User: The target is immunity protein 22 of a polymorphic toxin system, from the Chryseobacterium group: MKIDISYIGKITIKSLRDYILDNELEDEKVIILNKYNFDDIILEHLSTYKESAKFPYYIIGTLIEEDPFSRISLNRIGVINDYDYDFDYNNEDSDLNFY

The starting design is a 64-residue minibinder: SYERYRRNLKLLRRVMRKNREALDNLILMKEVVNVLESKDMTHEEFAEYLRSRGLVVTEEMIKQ

Computed backbone of the complex, before any changes:
Amino acid sequence: MKIDISYIGKITIKSLRDYILDNELEDEKVIILNKYNFDDIILEHLSTYKESAKFPYYIIGTLIEEDPFSRISLNRIGVINDYDYDFDYNNEDSDLNFY
Amino acid sequence: SYERYRRNLKLLRRVMRKNREALDNLILMKEVVNVLESKDMTHEEFAEYLRSRGLVVTEEMIKQ
Repeated sequence: MKIDISYIGKITIKSLRDYILDNELEDEKVIILNKYNFDDIILEHLSTYKESAKFPYYIIGTLIEEDPFSRISLNRIGVINDYDYDFDYNNEDSDLNFY
Repeated sequence: SYERYRRNLKLLRRVMRKNREALDNLILMKEVVNVLESKDMTHEEFAEYLRSRGLVVTEEMIKQ
């Protein structure tokens, strides 16, 4: 399995969104993050929107997950196909209770 | 439905690329995404919704 690793600068909700837009990321792609960076995104969501993030977590339709392979370095992002991501929690449709 | 959702999501991404500064308003963006995900709008209805929020939506964007 190949993981496309990129540096996008500071990892924020905005910079992830901008990456998705600038690269026209396809529907089947998932962004995976180092645990520290993932936790920072979830904390940013709380501080920005004054509510807890819902899971699975999406930014403009792209799934954002913690790296299950422990291969993504701090301050880097990984991009994989969603069919390579095996999480006990595999949703076939978007949850109707999206935020 | 799902097909409408996907088509409207692609429209939203095209609109966001052209309206970057307005979309730095994270509260507006959260509202827009919530509407996309919670309401079953036609493509034309969603385009008009985006325009009503002050976003530039061209016919070229809609036809894609």

Where does the binder sit?

Advisor: It covers a helical stretch of the target carrying K14, R17, D18, L21 and D22, another carrying T48 and Y49, the loop residues L25, D27, E51, I60 and G61, and the strand residue T62. The binder reaches these with its first three helices. All structures and outcomes here are model predictions, untested by experiment.

User: Binder E37, in helix 3, only grazes target F98 and Y99. Would E37D be preferred over the starting design for engaging the target?

Advisor: No, neither is predicted to bind better. D37 makes no lasting contact, and binder K10 loses its salt bridge to target D27. The starting design remains the parent, the best design so far, from which each candidate is made.

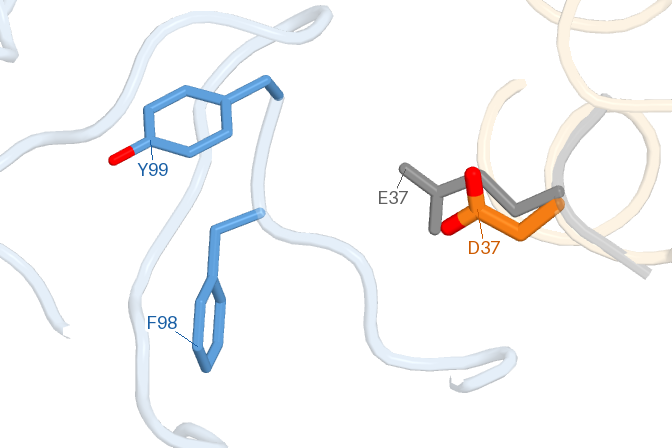
E37D near target F98 and Y99, with the old side chain in gray, the new one in orange and target residues in blue. Only one of the repeated predictions is pictured each time, with dashes for its possible hydrogen bonds; the text follows the consensus of the predictions, so the two can differ.

User: Evaluate the effect on affinity of E37K, which reverses the charge beside the same target residues.

Advisor: There is no discernible effect on predicted affinity, so the parent stays. K37 has no steady contact either, which suggests the position is too peripheral for its charge to matter.

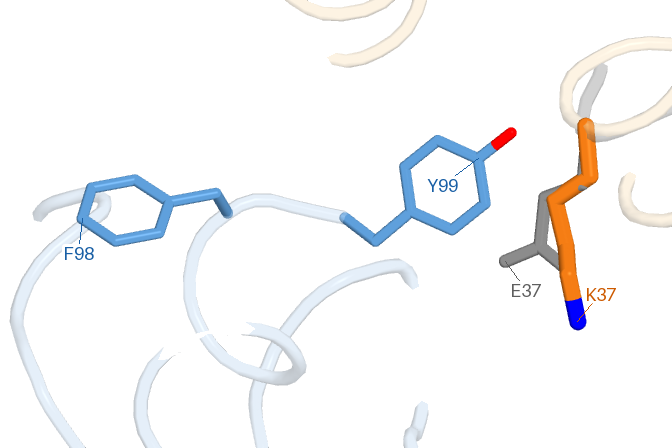
E37K with target F98 and Y99.

User: Binder K30, in helix 3, lies against target Y49 and E51 and forms a salt bridge with the latter. How does K30H fare compared with the parent?

Advisor: It fares better in the predictions and becomes the parent. H30 still rests on Y49 and now hydrogen-bonds to E51. Elsewhere, binder K10 loses its salt bridge to target D27, and binder R17 leaves target E24. The compact ring may suit the tyrosine surface better than a flexible lysine does.

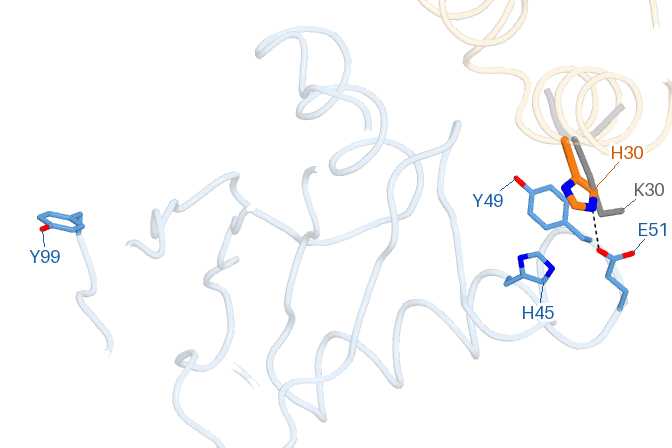
K30H with target H45, Y49, E51 and Y99.

User: Binder R13, in helix 1, touches target L21 and hydrogen-bonds to T62 and the backbone of L25 and I60. Would you expect R13N to loosen the binder's hold?

Advisor: Yes, the predicted hold loosens greatly. N13 touches target L21 and E26 but makes none of those hydrogen bonds, probably because it is too short. New contacts from binder Y2, R6 and L9 to target D27 and E28 do not compensate.

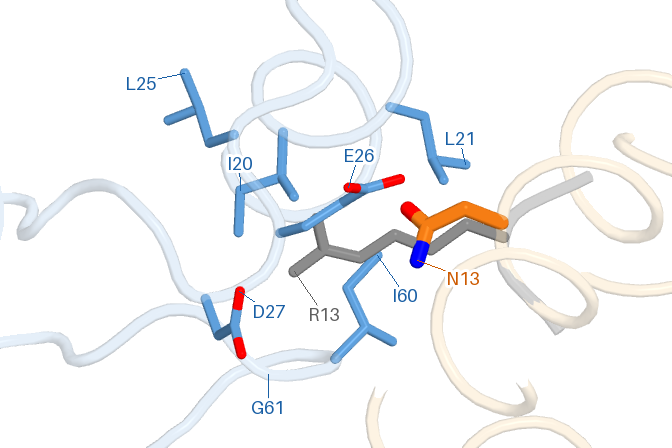
R13N with target L21, L25, E26 and I60.

User: Tell me plainly whether R13Q, replacing that same arginine, helps or harms binding.

Advisor: It harms predicted binding, so R13 stays. Q13 keeps the contact with target L21 and the bond to the I60 backbone, but loses the bonds to L25 and T62. Arginine's reach and multiple donors seem to tie together parts of the target that an amide cannot span.

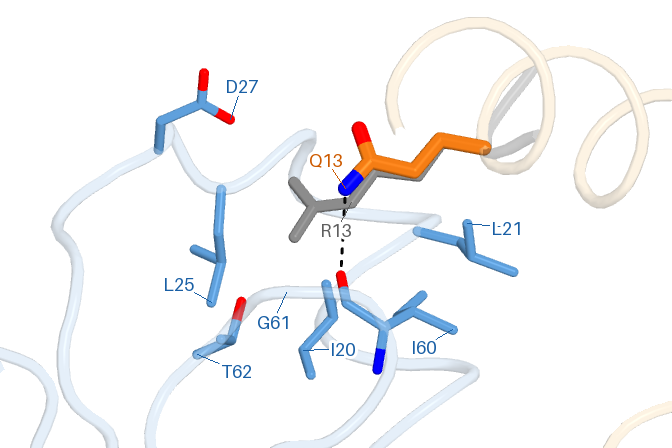
R13Q with target L21, L25, I60 and T62.

User: Binder L9, in helix 1, rests against target G61. Would L9Q be worth keeping?

Advisor: No, predicted binding declines sharply. Q9 only brushes target D27, I60 and G61. Glycine leaves the target's backbone exposed here, and glutamine seems to give up a close fit against it without gaining a hydrogen bond in return.

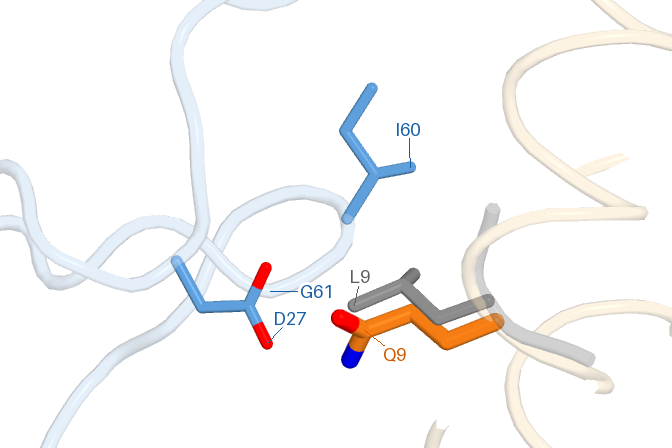
L9Q with target D27, I60 and G61.

User: Binder H30 touches target Y49 and hydrogen-bonds to E51. Would H30V be preferred over the parent?

Advisor: No, the parent is predicted to bind better. V30 still touches Y49 but loses the E51 bond, and the binder shifts. Despite some gains along helix 1, binder L9 leaves target G61, I27 leaves target Y49, and L23 loses its backbone bond to target R17. Valine may be too small to keep helix 3 seated as before.

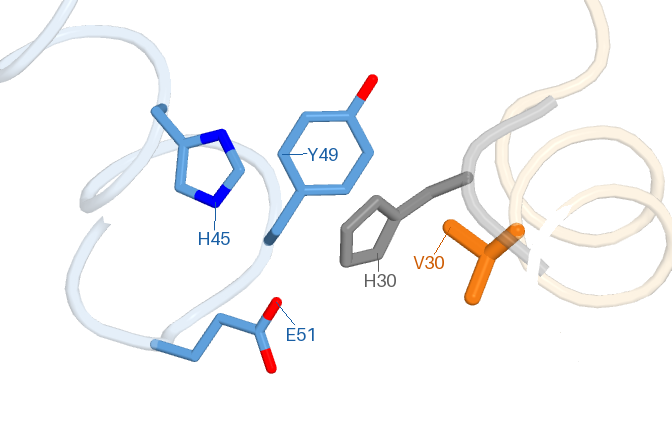
H30V with target H45, Y49 and E51.

User: Binder I27, also in helix 3, leans on target Y49. Evaluate the effect of I27E on affinity.

Advisor: Computed affinity shows no discernible change, and the parent stays. E27 has no steady contact with the target, so the isoleucine's contact with Y49 apparently contributes little.

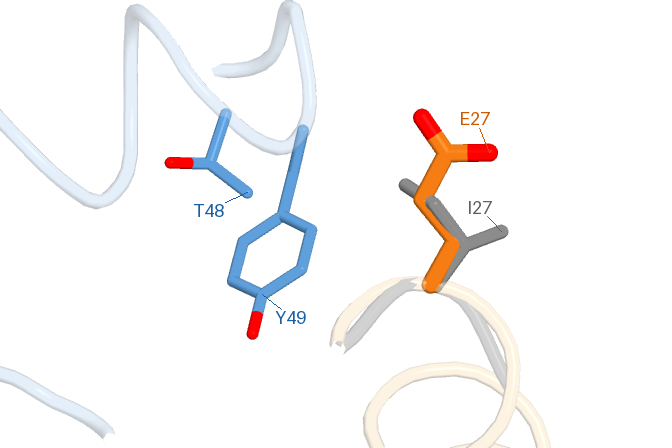
I27E with target T48 and Y49.

User: Binder M61, in helix 5, has no lasting contact with the target. How does the M61L candidate fare?

Advisor: It is predicted to fare better, so the parent now carries K30H and M61L. L61 makes no steady contact either, and the contacts do not explain the gain. An effect on the binder's own fold is possible, but only a guess.

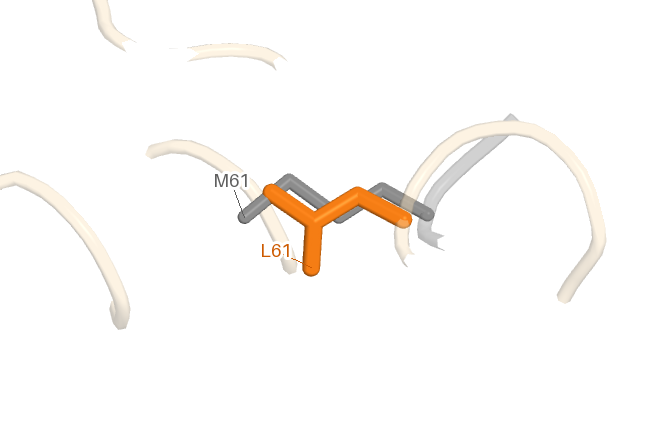
M61L, with no target residue near enough to be drawn.

User: Binder L23, in helix 2, lies against target R17 and hydrogen-bonds to it through its own backbone. Would you expect L23F to loosen the hold?

Advisor: No, it tightens the modelled hold, and L23F joins the parent. F23 keeps the backbone bond, though not the packing. Elsewhere, binder R17 gains a hydrogen bond to the target L21 backbone, D24 a salt bridge to target R17, and L26 a backbone bond to target Y49. The benefit may be indirect, through how the neighbouring residues settle.

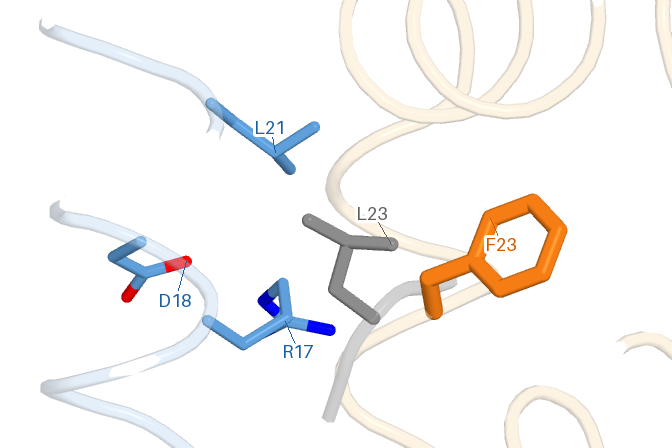
L23F with target R17, D18 and L21.

User: Back at binder L9, against target G61, tell me plainly whether L9M helps or harms.

Advisor: Neither, really, according to the predictions, so L9 stays. M9 touches target I60 as well as G61, but binder V33 loses its contact with I60, and D24 its salt bridge to target R17. The gain and losses may cancel.

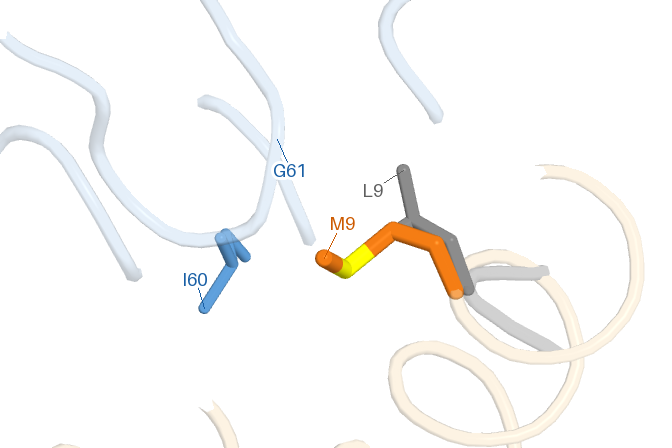
L9M with target I60 and G61.

User: Binder F23 holds target R17 through a backbone hydrogen bond. If F23D were adopted, would it be worth keeping?

Advisor: No, predicted binding falls steeply. D23 keeps that bond and forms salt bridges with target K14 and R17, but sits close to the like-charged target D18. The bonds that arrived with L23F all disappear. Repulsion from D18, and perhaps competition with binder D24 for target R17, may outweigh the new charge pairs.

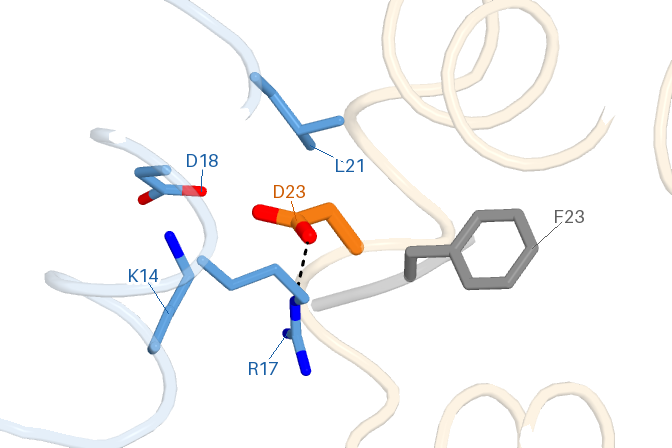
F23D with target K14, R17, D18 and L21.

User: Would F23M, at the same spot beside target R17, be preferred over the parent?

Advisor: No, the parent is expected to bind better. M23 keeps the backbone bond, while binder R17 loses its hydrogen bond to the target L21 backbone. Flexible methionine may support this region less well, though the contacts give no firm explanation.

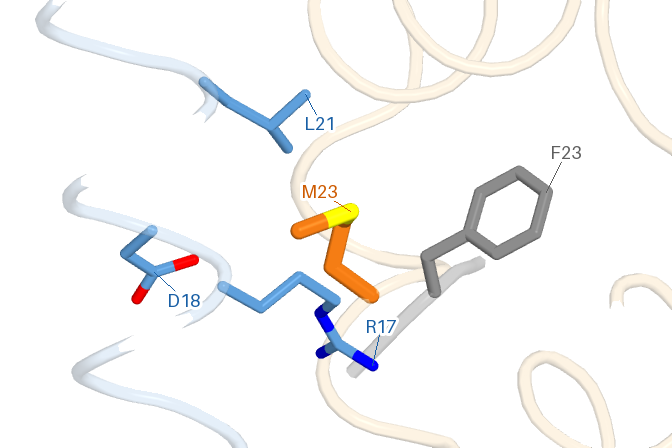
F23M with target R17, D18 and L21.

User: Evaluate the effect on affinity of L9N, another mutation of the binder leucine that covers target G61.

Advisor: No discernible effect is predicted, and the parent stays. N9 hydrogen-bonds to the target I60 backbone. Binder L26 gains contact with target K14, while D24 loses its salt bridges to target K14 and R17. The new bond may make up for the lost packing, which would explain why asparagine is tolerated where glutamine is not.

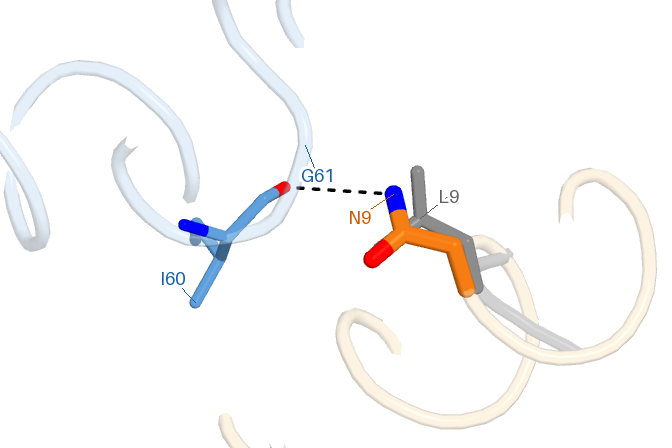
L9N with target I60 and G61.

User: Binder M16, in helix 1, nestles among target R17, L21 and I60. Briefly, how does M16L fare against the parent?

Advisor: It fares worse in the predictions. L16 touches L21 and I60 but no longer target R17. Binder D24 loses its salt bridges and binder R17 its bond to the L21 backbone, although L26 gains contact with target K14. Methionine's longer, unbranched chain probably fits this space better.

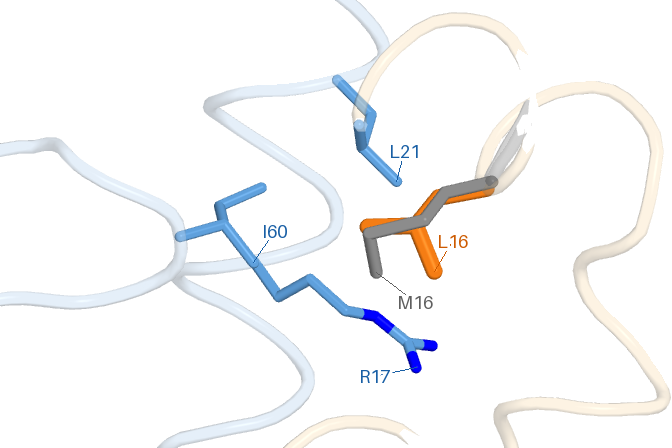
M16L with target R17, L21 and I60.

User: Binder R6, in helix 1, lies along target D27 and forms a salt bridge with it. Would you expect R6K to loosen the hold?

Advisor: No, the predicted hold is essentially unchanged, and R6 stays. K6 keeps the salt bridge, although binder K10 loses its own to D27. Either positive side chain seems adequate here.

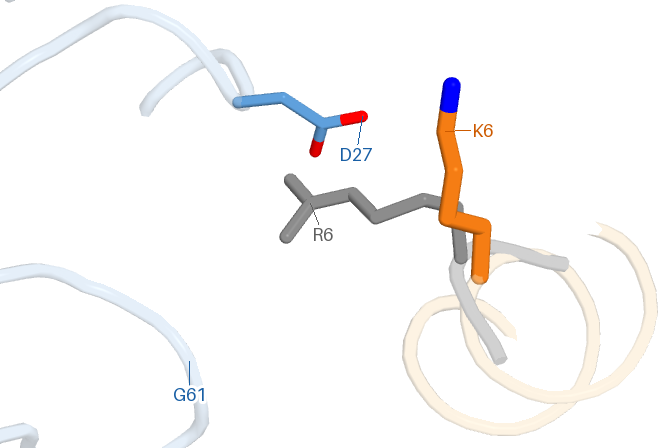
R6K with target D27 and G61.

User: Returning to binder H30, which meets target Y49 and E51, does H30I help or harm?

Advisor: Neither, really, in predicted binding, so H30 stays. I30 keeps the Y49 contact without the E51 hydrogen bond. Taken with valine's result, this suggests that enough well-fitted bulk against Y49 matters more than that bond.

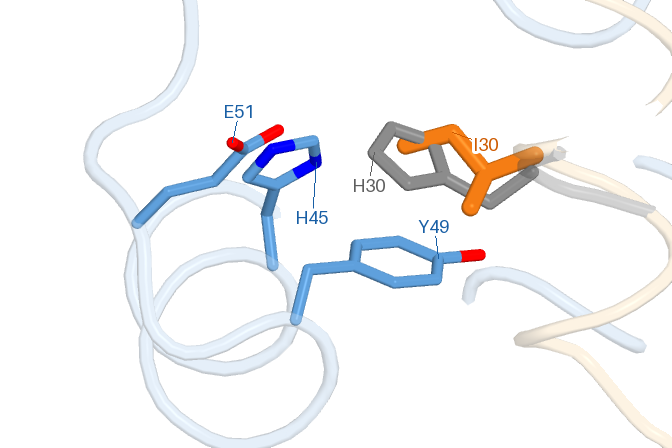
H30I with target H45, Y49 and E51.

User: Would F23T be worth keeping, at the binder position whose backbone bonds to target R17?

Advisor: Not especially; predicted binding barely changes, and F23 stays. T23 keeps the backbone bond and adds a side-chain hydrogen bond to target R17. That may offset the loss of the bonds that binder R17, D24 and L26 gained with L23F, without putting a negative charge beside target D18.

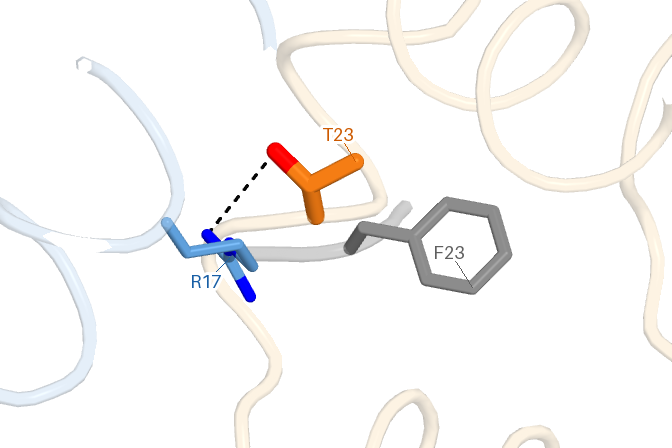
F23T with target R17.

User: Binder M16 sits among target R17, L21 and I60. Would the M16R candidate be preferred over the parent?

Advisor: No, the parent is predicted to bind far better. The candidate cannot be placed reliably on the target, so there are no contacts to describe. Plausibly, a positive charge is poorly tolerated between hydrophobic side chains and next to target R17.

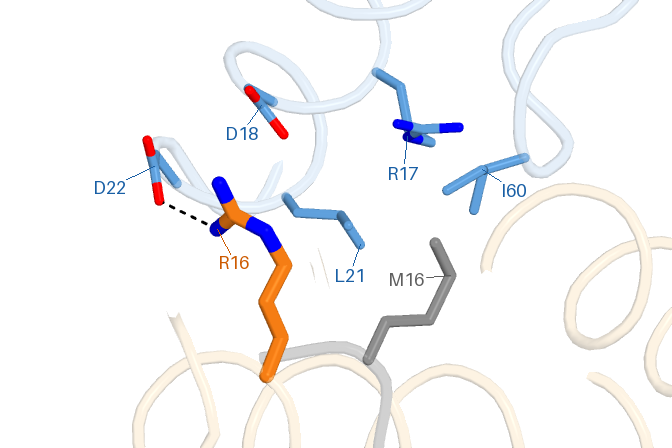
M16R with target R17, D18, L21, D22 and I60.

User: Which design comes out best overall?

Advisor: The one carrying K30H, M61L and L23F: SYERYRRNLKLLRRVMRKNREAFDNLILMHEVVNVLESKDMTHEEFAEYLRSRGLVVTEELIKQ

It is predicted to bind far better than the starting design, and its interface is modelled with confidence.

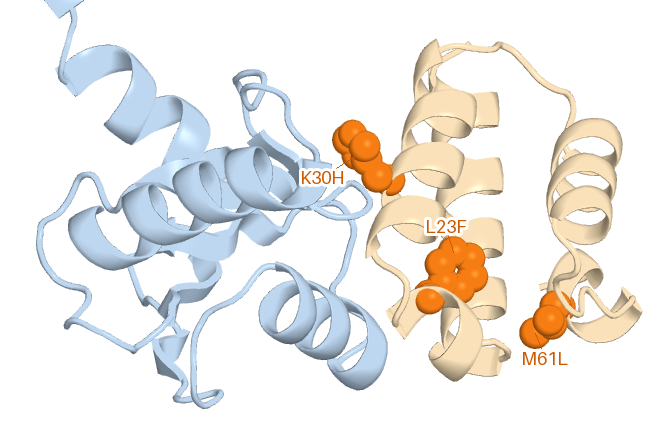
The whole final complex, with the target in pale blue, the binder in pale orange and the side chains that differ from the start as orange spheres.

User: What does this target want from a binder?

Advisor: The predictions favor arginine at binder position 13, bonding to target T62 and the L25 and I60 backbone, and methionine at 16, fitting among target R17, L21 and I60. They favor histidine or isoleucine at 30 against target Y49, and phenylalanine or threonine at 23 beside target R17. Position 9 accepts leucine or methionine for packing, or asparagine for a hydrogen bond to the target backbone. Leucine at 61 is favored for reasons the interface does not reveal.

Around these, the best design pairs binder R6 and K10 with target D27, R20 with target D18 and D22, and D24 with target K14 and R17, while binder L26, M29 and V33 add hydrophobic contact. Of those, only position 6 is varied, and lysine serves about as well. The mutations at 27 and 37 make little difference.

The predictions disfavor shorter amides at 13, leucine or especially arginine at 16, glutamine at 9, valine at 30, and methionine or especially aspartate at 23, where a negative charge lands beside target D18.